Designing a minibinder against a Serratia marcescens fimbrial protein

A phenylalanine stood on one strand of the target, a fimbrial protein from Serratia marcescens, offering an aromatic ring among polar and charged neighbours. The candidate partner was a 74-residue minibinder. All structures and outcomes here were computed rather than measured, with each effect resting on the score a structure prediction gave the interface.

Target sequence: MKRGIIFFLLVIGGGQWASAEDFLTNNINYSGSLVDMPPCKINDGNTLEVDFGEVGVNKVGEGNKEAPELTRFVSFEIDCQGTRPDLFLRYLGVPSAFNQAAVQSTVADLGIQLRRAGMDSSPLPIGEGWLIDGDSAAAFDFSFIAVPVKKPGAELTEGGFEATANLQLEFP

Starting binder: ENNFKFEESSGENSIVRYLLINGKEVTIEGEIIDGEVEVSVEAEDGLSEEMIELIEYAADHAEEILERRLKRQQ

Predicted complex (target, then binder):
Amino acid sequence: MKRGIIFFLLVIGGGQWASAEDFLTNNINYSGSLVDMPPCKINDGNTLEVDFGEVGVNKVGEGNKEAPELTRFVSFEIDCQGTRPDLFLRYLGVPSAFNQAAVQSTVADLGIQLRRAGMDSSPLPIGEGWLIDGDSAAAFDFSFIAVPVKKPGAELTEGGFEATANLQLEFP
Amino acid sequence: ENNFKFEESSGENSIVRYLLINGKEVTIEGEIIDGEVEVSVEAEDGLSEEMIELIEYAADHAEEILERRLKRQQ
């Protein structure tokens, strides 16, 4: 998950598995990658960015009510390097105190919901997920909407807000 | 209830998005035709500027998806 950090052990005492020894005479250069299973990446490993722009504080819906003008599409691809395994995609984040399906933003009474495309467009509960059928032609392209919601009765103050959530892939 | 609905149908060479926004119907159709991505939008009159921006965003994202699929076909 990280940048490549290349450590070269020079022949000066004191390594983890280095004995104060001798080189075994080793003229073999090994290279390659160890792969237990095909790696999968969401959005090519990039963070999904959603910019709501300017949001009228009186336009944000209470509870689970969406305001259509404040919704944004969230779309991404899962790439498993040419494979189509069955997967489980889990939605994670810190829930708002006022709404367990709204990720807490930097504004206490403001949370962000992720909602599936479909007939009822219901909010994805935080900590839950769904199965992805590897045989589906579009199983690995996903569209959701992101919806800001507020605590019922709250009066929001103008200003910037941010929120963070995570998508986690699991093998069923 | 009827303020916002979003439905999508997707295939190897197509994405169709249907939106119902405040009673107004919007259809976004994307296709790969002859090695090019084409996206069209049909929307009823009376949508606000914010809704038009949302629709344009949805169309641009559909185009992005199809461009990625087209690249993988090559």

Each trial altered the working design, meaning the best binder up to that point.

Trial 1 made the substitution R17Y on the binder's second strand. The arginine had no contacts that could be trusted, since the starting design could not be placed reliably on the target. The variant was superior by the score and became the working design. Y17 lay against the target's phenylalanine, F73, and hydrogen bonded to target S143. Tyrosine probably suited the spot because it offered a ring to one neighbour and a hydroxyl to the other.

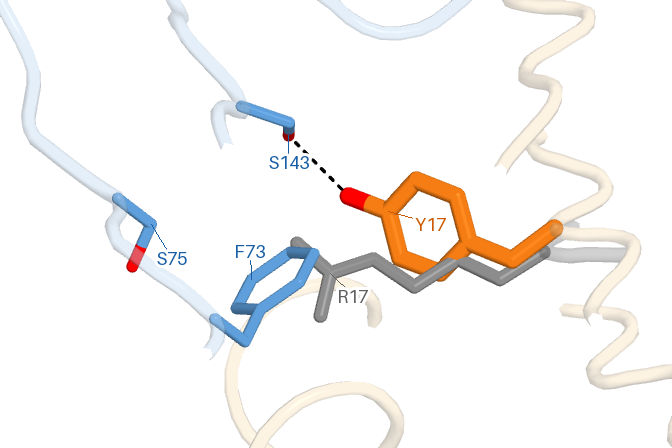
R17Y near target F73, S75 and S143, with the old side chain gray, the new one orange and target residues blue. The close-ups each come from a single predicted structure, whose polar contacts are dashed; only those that persist from model to model count as bonds in the text.

Trial 2 combined F6I and R68Q. On the binder's first strand, F6 had nestled among target F73, A117, S143, F144 and I145, with a backbone hydrogen bond to G118. On the binder's helix, R68 had formed salt bridges with target E77 and D141. Predicted binding was weaker, and the model no longer settled on a pose. Losing either the broad ring or the positive charge could have been responsible.

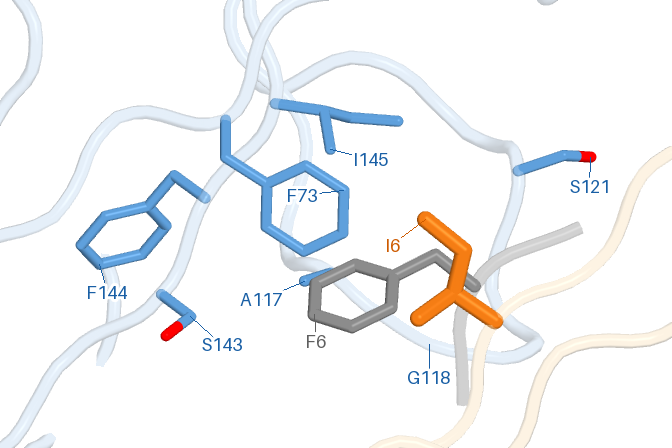
F6I with target F73, A117, G118, S143, F144 and I145.

Trial 3 tested E8Q on the first strand, where the glutamate had only grazed target A117 and S143. This variant was inferior by the score, with no dependable placement. Glutamine kept the shape and removed the charge, so the charge may have mattered, although such faint contacts did not explain the result.

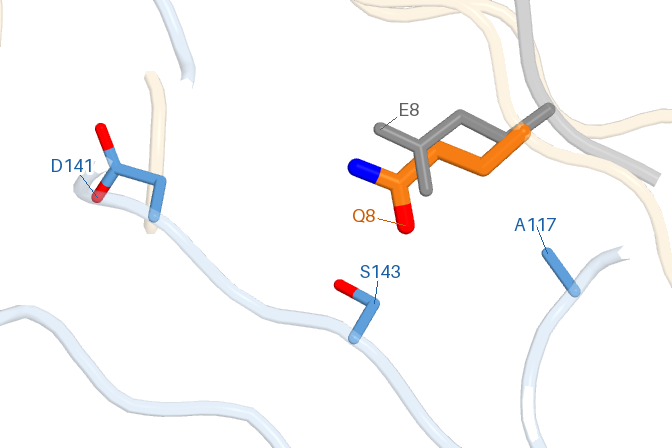
E8Q beside target A117, D141 and S143.

Trial 4 paired E12R with R68K. Binder E12, in a loop, had brushed target A137, while R68 had reached the acidic pair E77 and D141. Predicted binding was far weaker and the pose became uncertain. Lysine preserved the charge but lacked arginine's forked tip, which can bridge carboxylates. The charge reversal at position 12 was an equally possible cause.

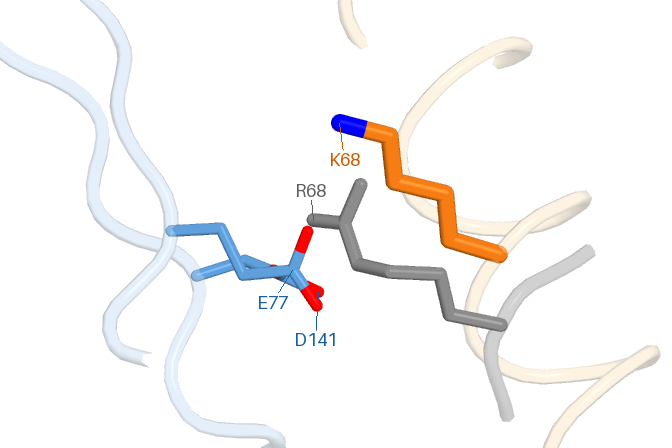
R68K with target E77 and D141.

Trial 5 introduced F6K alone, replacing the ring that had sat among target F73, A117, F144 and I145. By the score, the result was far inferior, and no reliable complex emerged. A charged amine is costly to bury, and a flexible chain probably filled this largely nonpolar hollow poorly.

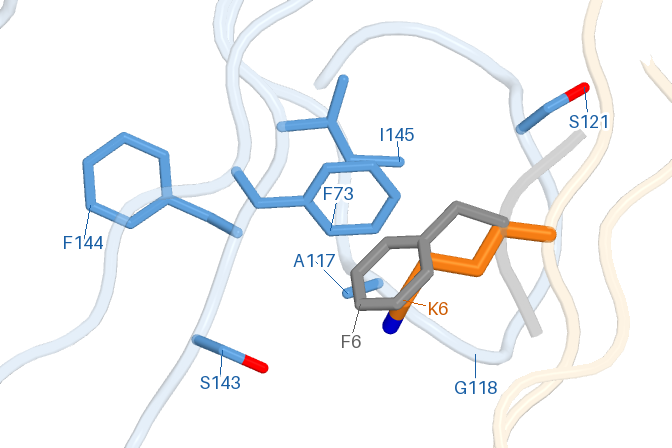
F6K amid target F73, A117, S143, F144 and I145.

In trial 6, A58L enlarged a helix residue whose methyl group had touched target F73. Predicted binding weakened, leaving the binder's position in doubt. The likely reason was crowding: where alanine already reaches the target, leucine can push the surfaces apart despite being more hydrophobic.

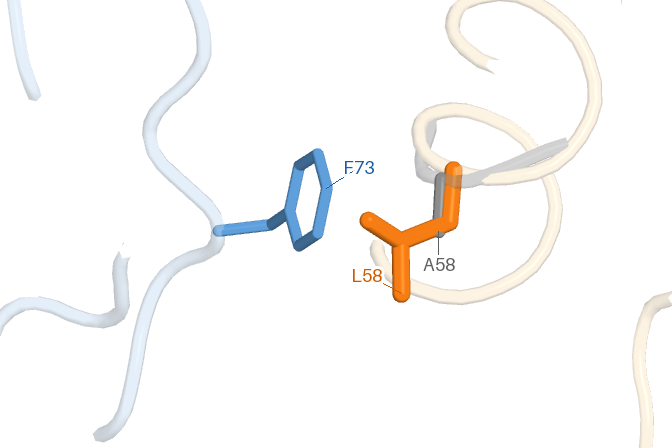
A58L beside target F73, with the variant superimposed on the earlier design's pose.

Trial 7 made F4T on the first strand, where the phenylalanine had rested on target E66, T71 and I145. The score judged the variant inferior, and its pose was unresolved. Short, partly polar threonine presumably covered too little of that surface.

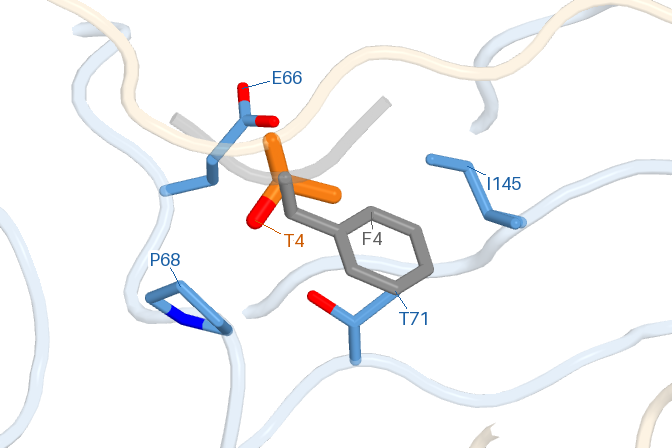
F4T with target E66, P68, T71 and I145.

Trial 8 placed L54E in the helix, at a leucine that had leaned on target T71 and R72. Weaker predicted binding followed, without a trustworthy pose. The target's arginine might have seemed a partner for glutamate, but the position probably needed nonpolar packing, and target E69 nearby could have repelled the new charge.

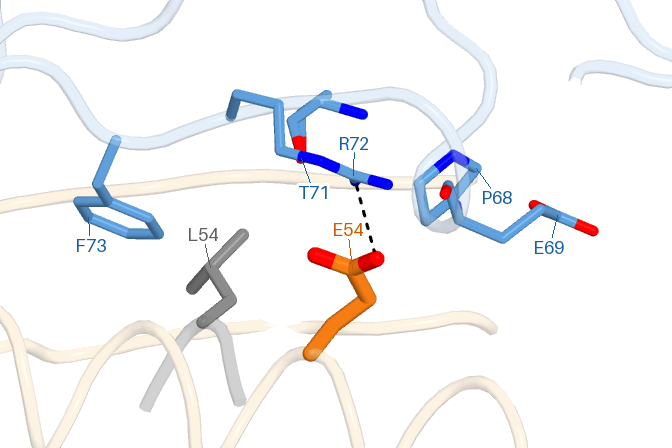
L54E near target P68, E69, T71, R72 and F73.

Trial 9 brought together F4Y, N22W and Y57W. Binder F4 had contacted target E66, T71 and I145, the loop residue N22 had met target P68, and Y57 on the helix had lain against target F73. The combination was far inferior by the score and could not be positioned with confidence. Every substitution added bulk, so crowding was plausible, but no single one could be blamed.

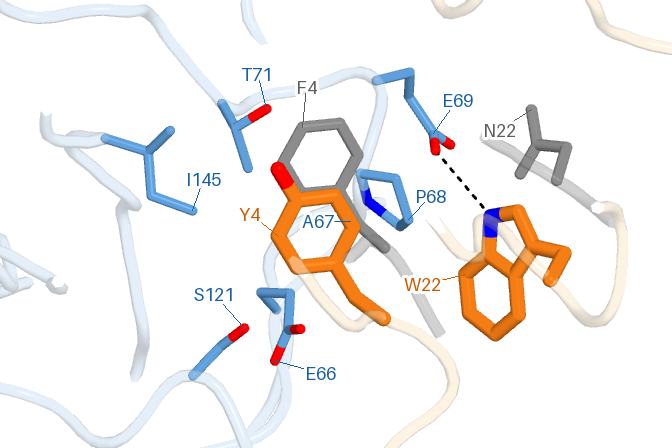
F4Y and N22W with target E66, P68, E69, T71 and I145.

Trial 10 joined N2Y to H61F. N2, in the binder's opening loop, had made only glancing contact with target P68. H61, on the helix, had touched target F73 and S75 and hydrogen bonded to S75, S143 and the backbone of F142. Predicted binding came out weaker, with an uncertain pose. Phenylalanine could not make the histidine's side-chain hydrogen bonds, but the new tyrosine might just as well have been the problem.

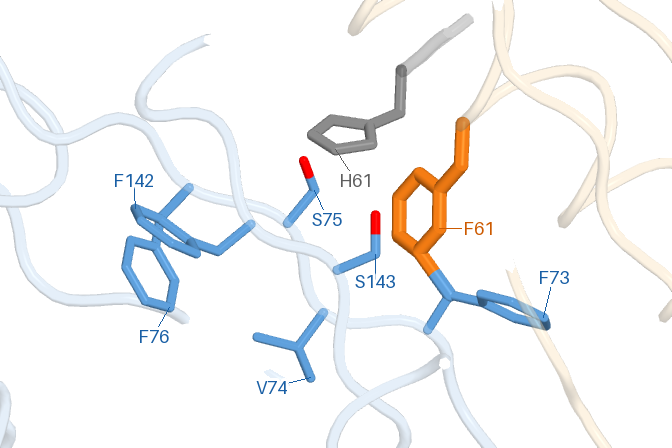
H61F with target F73, V74, S75, F142 and S143.

Trial 11 tried E8A, shortening the glutamate that had skimmed target A117 and S143. The variant proved inferior by the score and lacked a settled pose. Alanine and glutamine had now both fared worse than glutamate, suggesting a role for the carboxylate that the contacts in this design did not reveal.

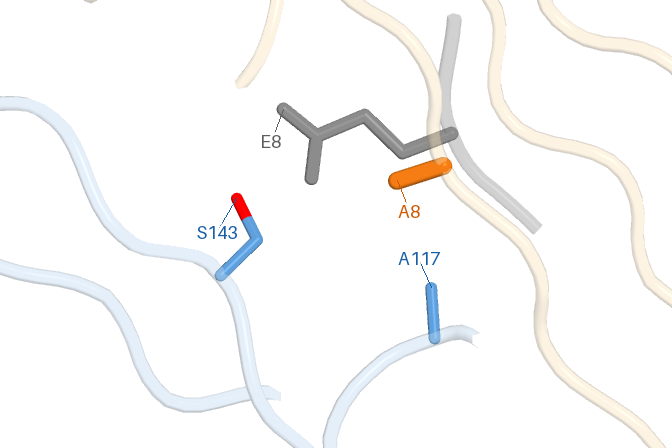
E8A beside target A117 and S143.

Trial 12 combined N2R, F4L and L54F. Binder N2 had been just within reach of target P68, F4 had covered target E66, T71 and I145, and L54 had met target T71 and R72. Predicted binding was far stronger, and all these substitutions entered the working design.

R2 now lay along target E66 and hydrogen bonded to the backbone of S121, despite approaching the like charge of R115. L4 touched target E66, P68 and T71, and both it and binder N3 gained hydrogen bonds to E66. F54 spread across target P68, E69, T71 and F73. Meanwhile, binder N22 left target P68, and binder I65 and R68 lost their contacts with target D141. A smaller hydrophobe at position 4 and a larger one at 54 may have let the binder settle more closely, though the credit belonged to the set.

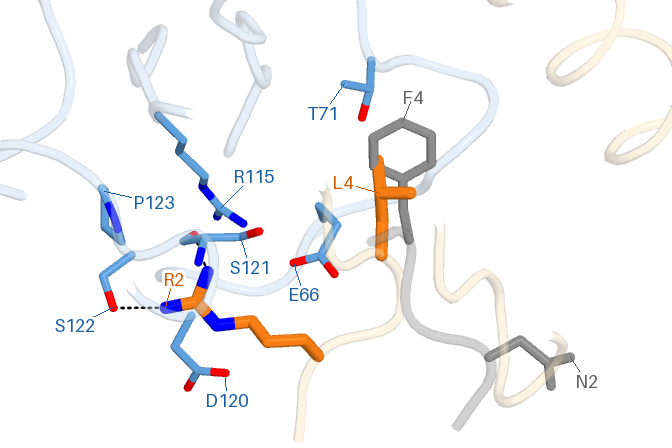
F4L and N2R with target E66, T71, R115, D120 and S121.

Trial 13 paired E56K with H61F, both in the helix. E56 had no persistent contact with the target, while H61 touched target F73 and S75 and hydrogen bonded to S75. The score was essentially unchanged, so the working design was retained. K56 also stayed clear of the target, and F61 lay over target F73, V74 and S75. Binder Y17 gained packing with target S143 and binder E50 with target E69, while binder R72 lost packing with target E77. These gains and losses, including the missing hydrogen bond, may have cancelled.

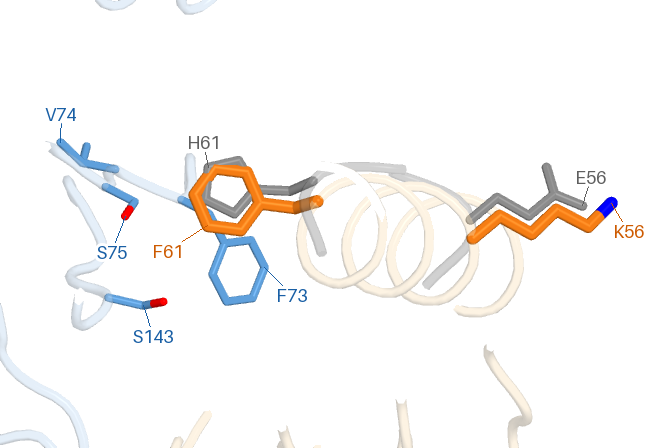
H61F and E56K, with target F73, V74, S75 and S143.

Trial 14 made H61F together with A62L. The histidine's partners had again been target F73 and S75, and its helix neighbour A62 had no lasting target contact. The pair was superior by the score and was carried forward. F61 covered target F73, V74 and S75, binder Y17 packed against target S143, and binder R2 gained a salt bridge to target D120. L62 remained off the interface, so any contribution was probably indirect, perhaps through the binder's own packing. H61F had accompanied a loss, a tie and a gain, but was never tested alone.

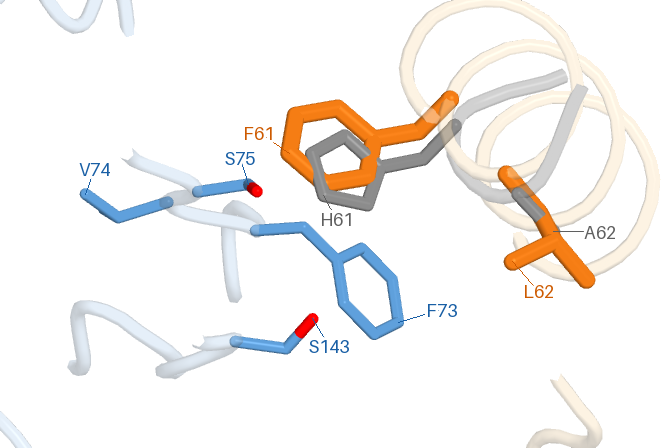
H61F and A62L, with target F73, V74, S75 and S143.

Trial 15 combined F6K and F54E. Binder F6 had occupied its hollow by target F73, A117, F144 and I145, with backbone hydrogen bonds to G118 and S121. F54 had covered target P68, T71 and F73. Predicted binding was far weaker, and confidence in the pose vanished. Both substitutions put charges on hydrophobic contact surfaces, consistent with trials 5 and 8, although their shares of this loss could not be separated.

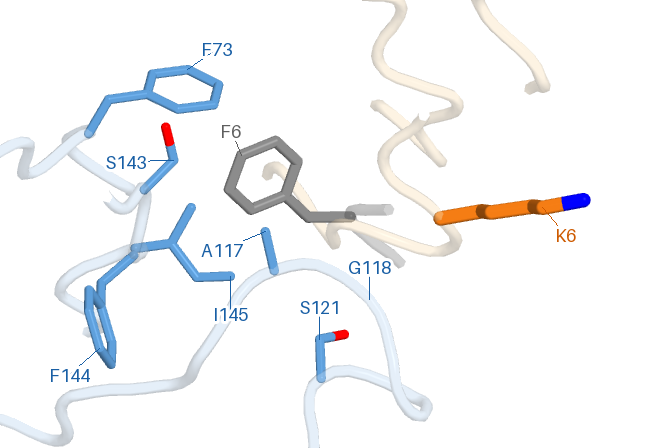
F6K among target F73, A117, F144 and I145, with the variant superimposed on the earlier design's pose.

The best design overall came from trial 14 and carried N2R, F4L, R17Y, L54F, H61F and A62L. It was far superior to the start by the score, and its interface was predicted with confidence.

Final binder: ERNLKFEESSGENSIVYYLLINGKEVTIEGEIIDGEVEVSVEAEDGLSEEMIEFIEYAADFLEEILERRLKRQQ

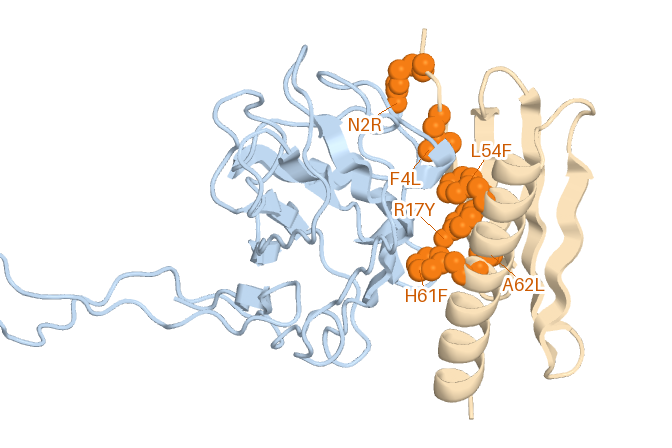
The whole final complex, with the target pale blue, the binder pale orange and side chains differing from the start as orange spheres.

Above all, the predictions favored a close nonpolar enclosure around target F73, built from binder F6, Y17, L19, F54, Y57, A58 and F61. The clearest preferences were for tyrosine at position 17, which also bonded to target S143, phenylalanine over lysine at 6, and a small side chain at 58. Hydrophobic residues at binder positions 4 and 54 suited the patch around target P68 and T71, with leucine and phenylalanine favored as part of a set.

Around the edge, the favored design used polar and charged groups. Binder R2 paired with target E66 and D120, and binder K5 with D120. Binder R68, R69 and R72 faced the target's acidic region at E77 and D141, though none was tested alone. Glutamate was preferred at binder position 8, where it finally hydrogen bonded to target S143. The changes to avoid, by these predictions, were lysine at binder position 6, glutamate at 54, extra bulk at 58, a short polar residue at 4 and loss of the carboxylate at 8.